The target is Secreted Protein, possibly a single domain of it: MKPPVGSYVIDTRTGRLGIVMGHEGPYVQLRPYGGGREWDAEPSAVRHATQAERISVATAYANARSRGEVP

The starting design is an 80-residue minibinder: MKEILKKMSRKELLAFGQKLLEENHDEIKAKFIEQIPGKGEGEKARMVKDFDKAVKYIMNGKVSTDILILQLEDMIELLQ

In silico complex, binder last:
């Protein structure tokens, strides 16, 4: 089952949180929180992120921004 | 829920979030911790630190409106 565009997911092979941007052939296209280089994942290798995972990633991004490490 | 939060001003969002946390902080934190999968102690500790920082930023008003909406939606979902 392919998650819809805009979904927050975990790539289970890397543990990375991604946001679904689209579906290309058999693959799900993901981008990191806050933007950056997209990557492809197999549909079987993604799961929906939990609320806890979503809270954590947004907080980590906010911390990085306050330190000037990301835009 | 997100549609409702998007209609609120930043001032209203902060007041709502601060009241939500004042009344429900311990339950929200417990529910957050329940969702941390059986990961190593280091990862669990990092995620708990992230939660505590998220609460701090909301209580201090040092959070962007977009992140505030996202995090309030997730915290409300945790209580359900």
């Amino acid at each position: 089952m392919k998650p819809p565009v805009g979904s927050y997911v975990i790539d289970t092979r890397t543990g990375r949180l991604g946001i679904v941007m689209g579906h290309e052939g058999p693959y799900v296209q993901l981008r990191p929180y806050g933007g950056g280089r997209e990557w492809d994942a197999e549909p079987s290798a993604v799961r929906h992120a939990t609320q806890a995972e979503r809270i954590s990633v947004a907080t980590a991004y906010a911390n990085a921004r306050s330190r000037g490490e990301v835009p | 829920m997100k549609e409702i939060l998007k209609k609120m001003s930043r001032k209203e969002l902060l007041a709502f979030g601060q009241k939500l946390l004042e009344e429900n902080h311990d339950e929200i934190k417990a529910k957050f911790i329940e969702q941390i999968p059986g990961k190593g102690e280091g990862e669990k500790a990092r995620m708990v630190k992230d939660f505590d920082k998220a609460v701090k930023y909301i209580m201090n008003g040092k959070v962007s409106t977009d992140i505030l909406i996202l995090q309030l939606e997730d915290m409300i979902e945790l209580l359900q």

All structures and binding effects here are computed predictions, not measurements.

How does predicted binding shift, if at all, with the binder change Y57M? It shifts upward, and this variant becomes the parent, the design on which further changes are made. On the binder's third helix, Y57 rests against target N63 and hydrogen-bonds to it, whereas M57 lies against target A62. Binder A54 and I67 gain contacts with target T59 and A62 respectively, although binder Q71 loses a hydrogen bond to the backbone of target I55. The slimmer, more flexible methionine may let the helices settle together more closely.

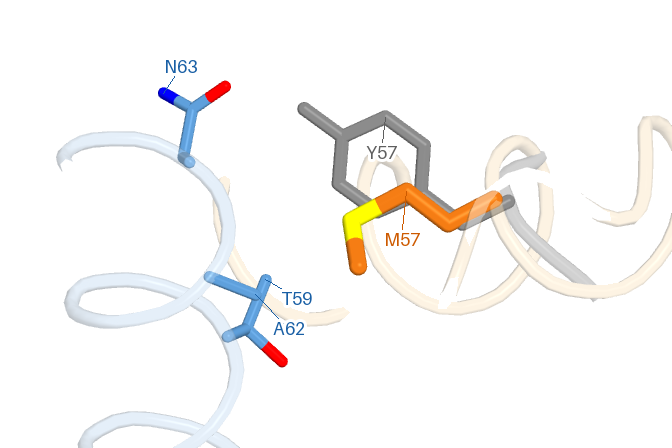
Y57M is shown with the old side chain in gray, the new one in orange, and target T59, A62 and N63 in blue. Throughout, dashed lines are the polar contacts of just the one model drawn; a bond that most other predictions lack is treated as absent in the text.

Does A54N weaken or strengthen predicted binding? It weakens it greatly, so the parent stays. A54, on the third helix, sits against target T59, and with asparagine there the binder has no reliable placement on the target. A larger, polar side chain probably fits poorly where the two helices approach.

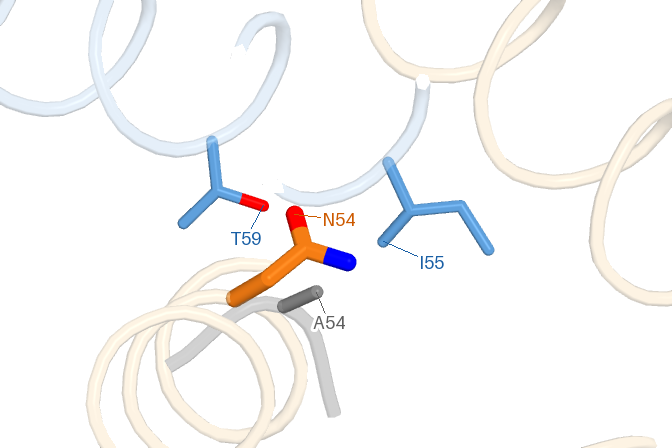
Binder change A54N is shown with target I55 and T59.

How does the L78T variant compare with the parent in predicted affinity? It falls far short and is set aside. L78, near the end of the fourth helix, leans on target Q51, which threonine hardly reaches. New contacts appear elsewhere, including a hydrogen bond from binder E77 to target Q51, while the bond from binder R46 to target S56 disappears. Leucine's reach and its preference for helices may both matter.

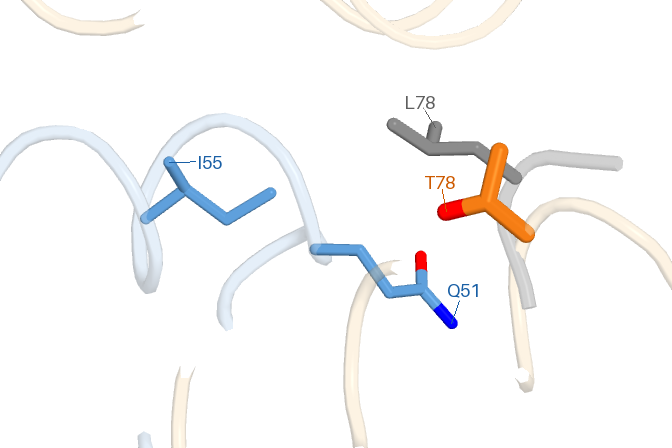
Binder change L78T is shown with target Q51 and I55.

After A54P, does predicted binding go down? Yes, steeply, and the parent is kept. Alanine's fit against target T59 gives way to a complex that cannot be modelled with confidence. Proline lacks the backbone NH needed for helical hydrogen bonding, so it likely distorts the third helix.

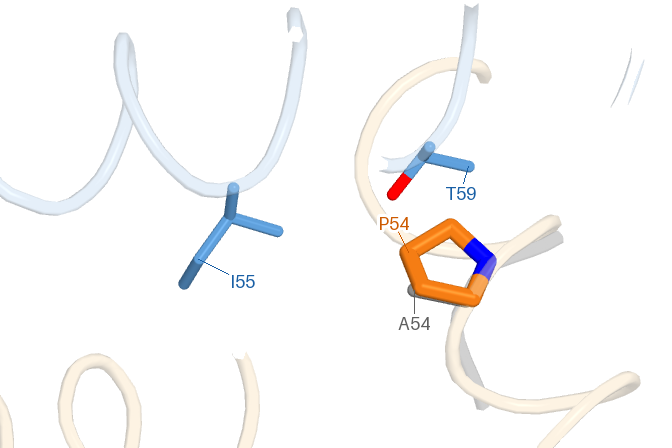
A54P is laid onto the parent's pose beside target I55 and T59.

Which way, if any, does K44A move predicted binding? It moves sharply downward, so lysine stays. Neither residue at this third-helix position keeps a steady contact with the target. Elsewhere, binder Q35 loses its hydrogen bonds to target Q51, binder L70 leaves target Y8, and binder E77 gains a bond to target Q51. The effect seems indirect, and the contacts do not explain how it arises.

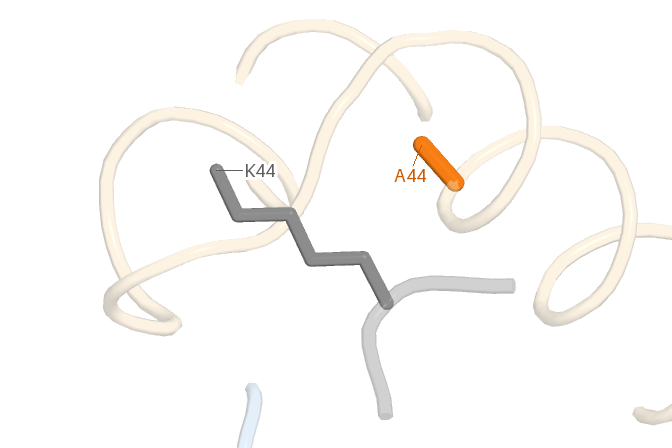
K44A is shown with the parent laid onto the variant's pose and no target residue near enough to draw.

Do Q35Y and D74L together strengthen or weaken modelled binding? They weaken it severely, and neither is kept. In the parent, Q35 on the second helix touches target T50 and A52 and hydrogen-bonds to Q51 and the nearby backbone. Binder D74, on the fourth helix, nestles among target Q51, R54 and I55 and forms a salt bridge with R54. Both replacements add bulk, but the variant has no dependable pose, and this step cannot divide the blame.

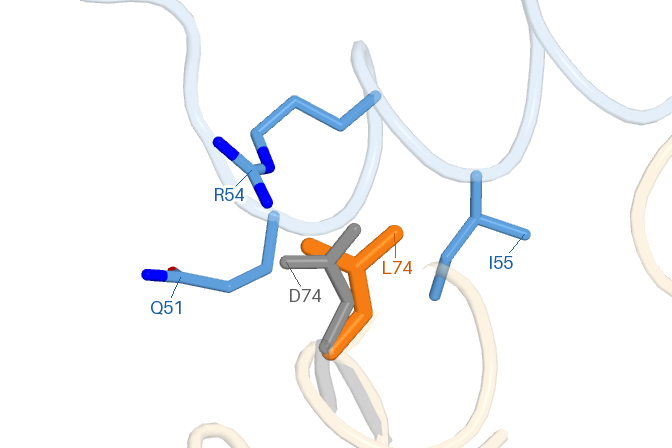
D74L, from the paired variant, is laid onto the parent's pose beside target Q51, R54 and I55.

How does a variant with A54L and L70M measure up to the parent in computed affinity? It falls well below and is dropped. Binder A54 meets target T59, and L70 on the fourth helix meets target Y8 and Y33, but the variant's placement is too uncertain to assign new contacts. Crowding at position 54 would agree with the asparagine result, though the methionine may also contribute.

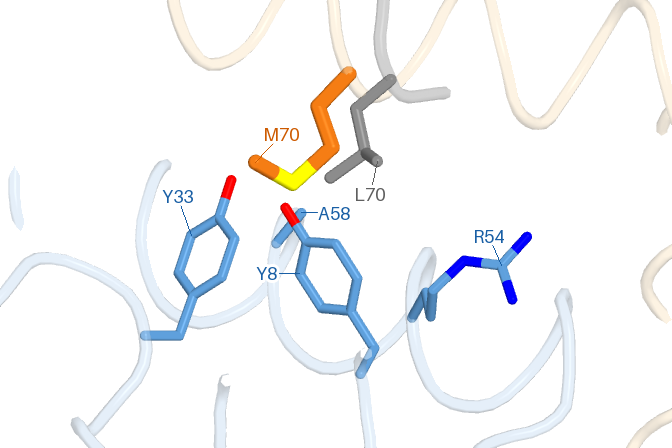
Binder change L70M is shown with target Y8, Y33, R54 and A58.

With D74L alone, does predicted binding drop? Yes, by a wide margin, and the parent stands. No convincing arrangement replaces the aspartate's contacts with target Q51, R54 and I55. This change is therefore damaging even without Q35Y. It removes a salt bridge and adds bulk at once, so the result does not show that the charge is needed; leucine may simply be too large for the space.

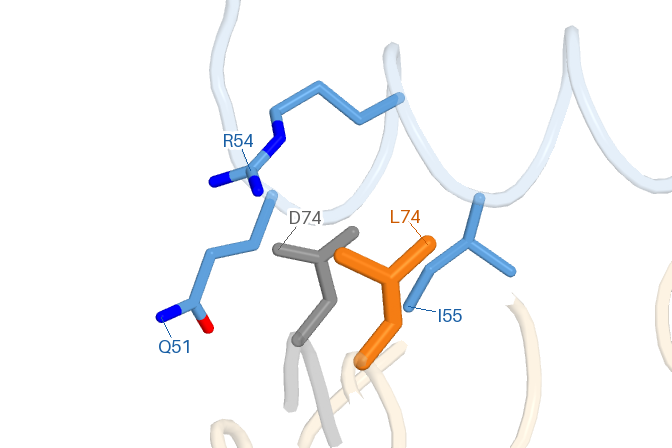
Binder change D74L is shown with target Q51, R54 and I55.

What shift in predicted binding, if any, follows L78V? There is a large shift downward, so leucine remains. The parent's L78 covers target Q51, while the valine variant finds no trustworthy pose. Valine is nonpolar but shares threonine's short, beta-branched shape, which suggests that this position needs length or helix stability as well as hydrophobicity.

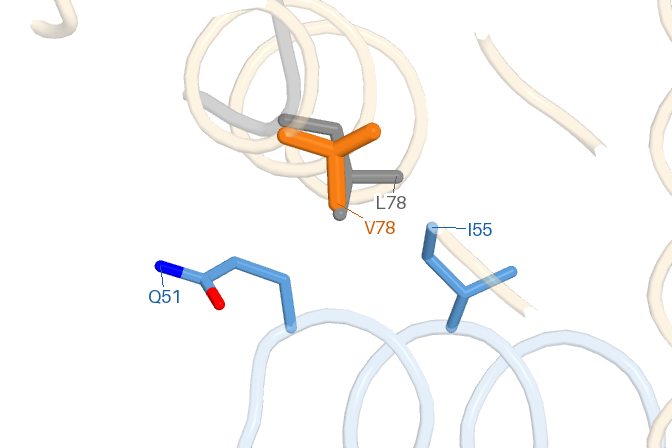
Binder change L78V is shown with target Q51 and I55.

Is binding expected to be weaker or stronger with Q71A and E77F? It is expected to be much weaker, and the pair is discarded. On the parent's fourth helix, Q71 hydrogen-bonds to target T59 and E77 lies against target Q51. The variant cannot be placed reliably. Alanine might leave a gap, or phenylalanine might suit a polar edge poorly, but the two effects are not separated.

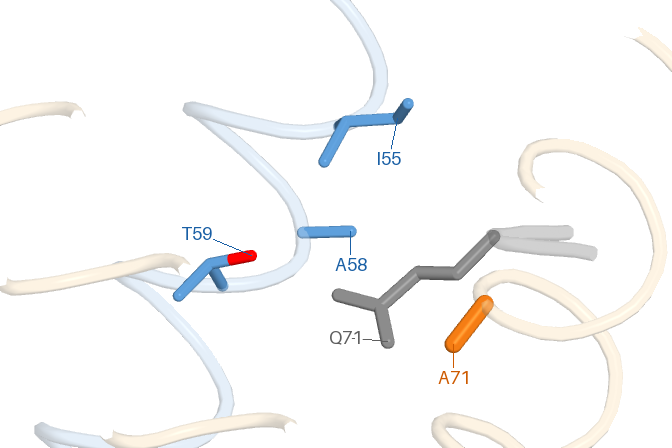
Binder change Q71A is shown with target I55, A58 and T59.

Where does D50H stand relative to the parent in predicted affinity? It matches it closely, and the parent is retained. At this third-helix position, histidine does what aspartate does, hydrogen-bonding to target S56 and resting against S56 and T59. The bond from binder R46 to target S56 and the contact of binder A54 with target T59 are lost at little apparent cost. A negative charge seems unnecessary here.

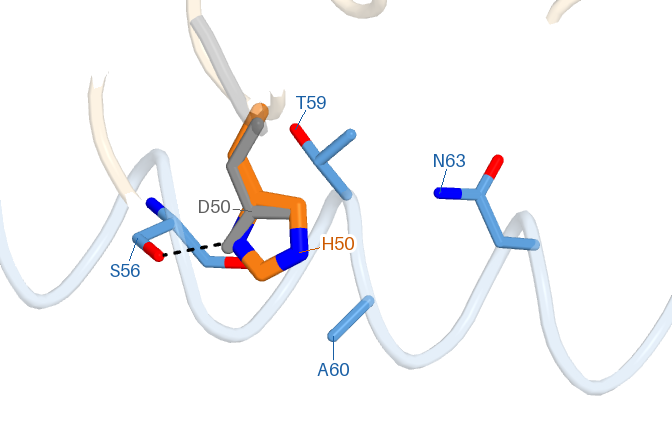
Binder change D50H is shown with target S56, T59, A60 and N63.

Does computed binding fall after D50M? Yes, it falls a long way, and aspartate stays. The modelled complex becomes uncertain, so methionine's contacts cannot be read. Since aspartate and histidine both hydrogen-bond to target S56, and methionine is poor at such bonds, the likely requirement is a polar partner for that hydroxyl.

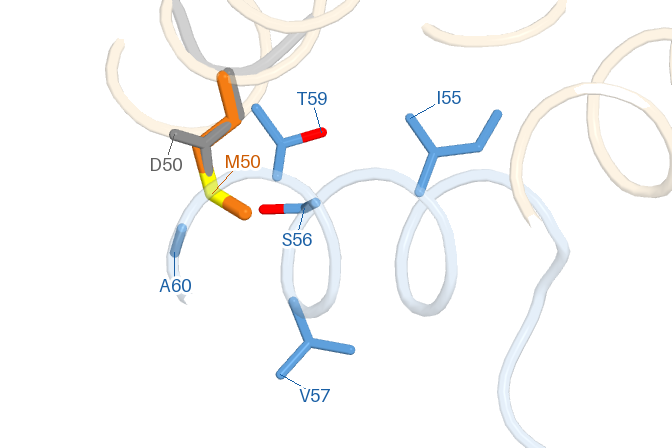
D50M is laid onto the parent's pose beside target I55, S56, V57, T59 and A60.

How, if at all, do Q71L and D74A shift predicted binding? They shift it upward, and the double variant becomes the parent. Binder position 71 trades its hydrogen bond to target T59 for nonpolar contact with I55. Binder A74 still touches target Q51 and I55 but gives up the salt bridge to R54. Binder M57, I67 and L70 gain contacts with target T59, Y61 and A58 respectively, while binder A54 parts from T59.

Neither change can be credited alone. Together they plausibly give target I55 a better hydrophobic seat, with alanine fitting at position 74 where leucine may be too bulky.

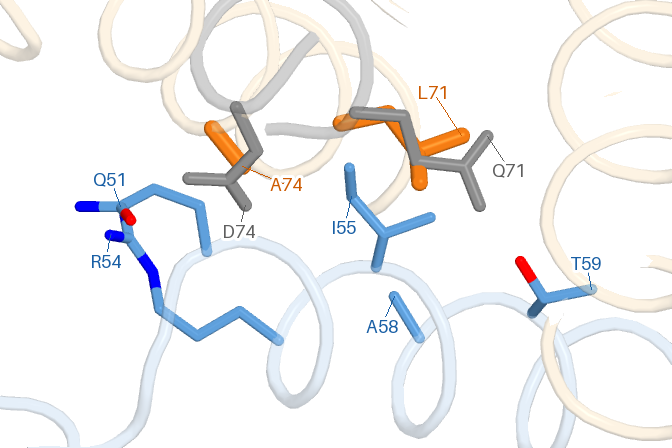
Binder changes Q71L and D74A are shown with target Q51, R54, I55, A58 and T59.

Does K53D weaken or strengthen binding in the prediction? It strengthens it, and the change is carried forward. On the third helix, K53 lies against target T59 and hydrogen-bonds to N63. Aspartate keeps only the bond to N63, and binder I67 loses contact with target Y61, so the contacts do not account for the gain. One possibility is that an acidic residue eases repulsion along this lysine-rich binder helix.

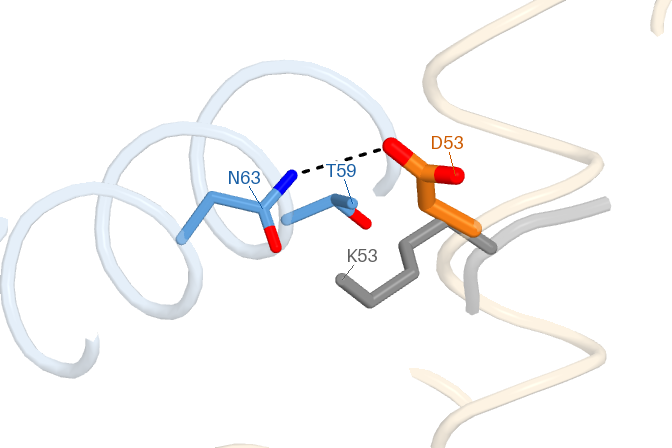
Binder change K53D is shown with target T59 and N63.

How does L70D compare with the parent in expected affinity? It outperforms the parent and takes its place. Binder L70 touches target Y8, Y33, R54 and A58, whereas aspartate keeps only Y33 and adds a hydrogen bond to it. Binder S64 gains a hydrogen bond and D66 a salt bridge, both with target R65. Binder I67 also meets target A58, while M57 leaves target T59. The new polar pairings appear to outweigh the lost nonpolar contact.

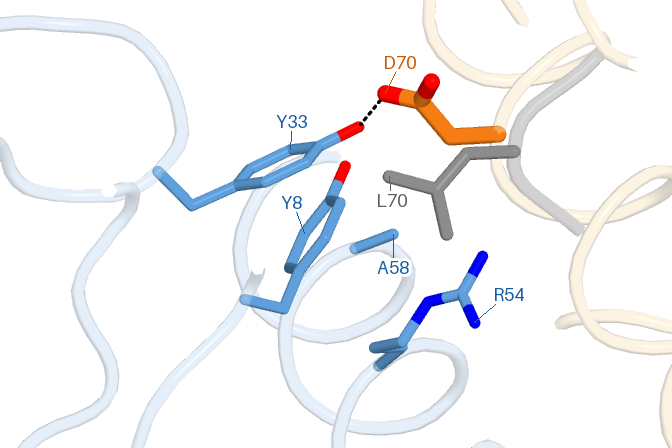
Binder change L70D is shown with target Y8, Y33, R54 and A58.

After F32Y and Q35V, does predicted binding decline? No, it stays about level, and the parent is unchanged. On the second helix, Y32 covers target A52 and I55 as phenylalanine does. Binder V35 still touches target T50 and A52, with a backbone hydrogen bond to T50 replacing glutamine's bonds to Q51 and A52. Binder P37 reaches target E53 and binder R46 bonds to target S56, while A74 loses target Q51. The gains and losses may roughly cancel.

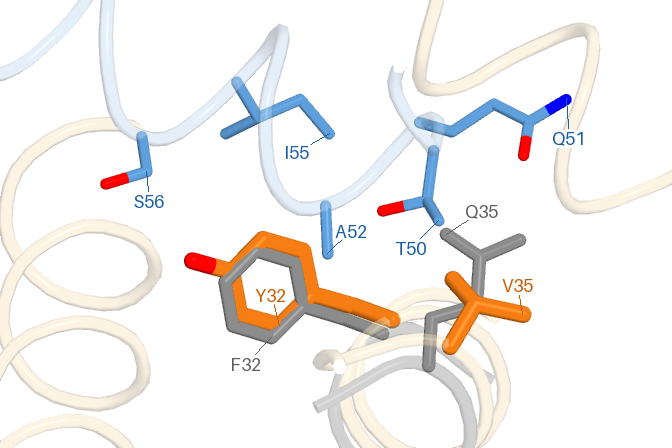
Binder changes F32Y and Q35V are shown with target T50, Q51, A52, I55 and S56.

In which direction, if either, do L71A and E77W move modelled binding? They move it downward, and neither is adopted. Binder L71 fits against target I55 and A58, but alanine only grazes I55. Binder W77 keeps contact with target Q51 while losing glutamate's hydrogen bond to it and salt bridge to R54. Among other rearrangements, the bridge from binder D66 to target R65 breaks, and binder K2 comes near the like charge of target R54. Either change could be responsible, as in the earlier pairing of alanine at 71 with an aromatic residue at 77.

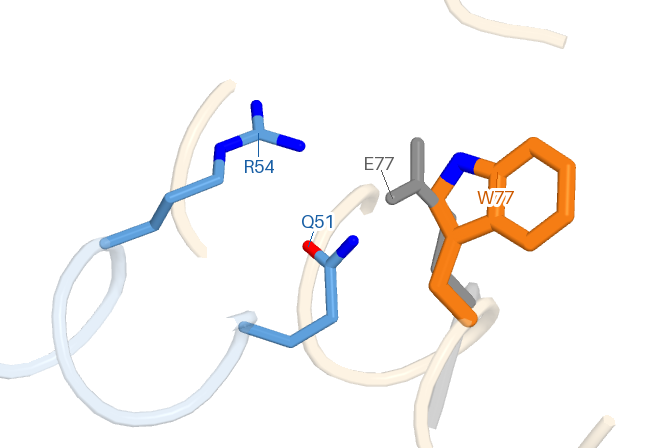
Binder change E77W is shown with target Q51 and R54.

The best design overall carries K53D, Y57M, L70D, Q71L and D74A, and is predicted to bind far better than the start, with a confidently modelled interface: MKEILKKMSRKELLAFGQKLLEENHDEIKAKFIEQIPGKGEGEKARMVKDFDDAVKMIMNGKVSTDILIDLLEAMIELLQ

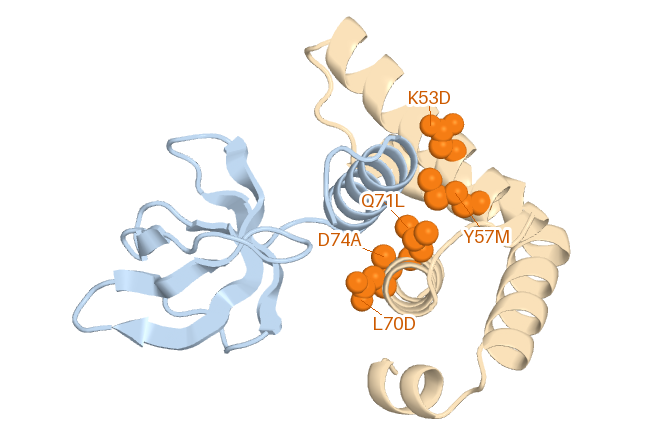
The whole final complex is shown with the target in pale blue, the binder in pale orange, and side chains that differ from the start as orange spheres.

The predictions favor a binder that lays well-fitted nonpolar side chains along the target helix running from Q51 to R65. Binder F32, L71 and A74 surround target I55, binder M47 covers target A52, E53 and S56, and binder M57 and I67 meet target A62. Small residues are favored at binder positions 54 and 74, and leucine at 78, where it reaches target Q51.

Around that strip, the predictions favor polar partners. Binder position 50 takes aspartate or histidine for target S56, and aspartates at 53 and 70 pair with target N63 and Y33. In the final model, binder Q35 and E77 bond to target Q51, binder E73 and E77 to target R54, and binder S64 and D66 to target R65, although Q35 can give way to valine alongside F32Y.

The predictions argue against larger residues or proline at binder position 54, leucine at 74, short beta-branched residues at 78, methionine at 50, and alanine at 71 combined with an aromatic residue at 77. They also favor keeping binder K44, even though it makes no steady contact with the target.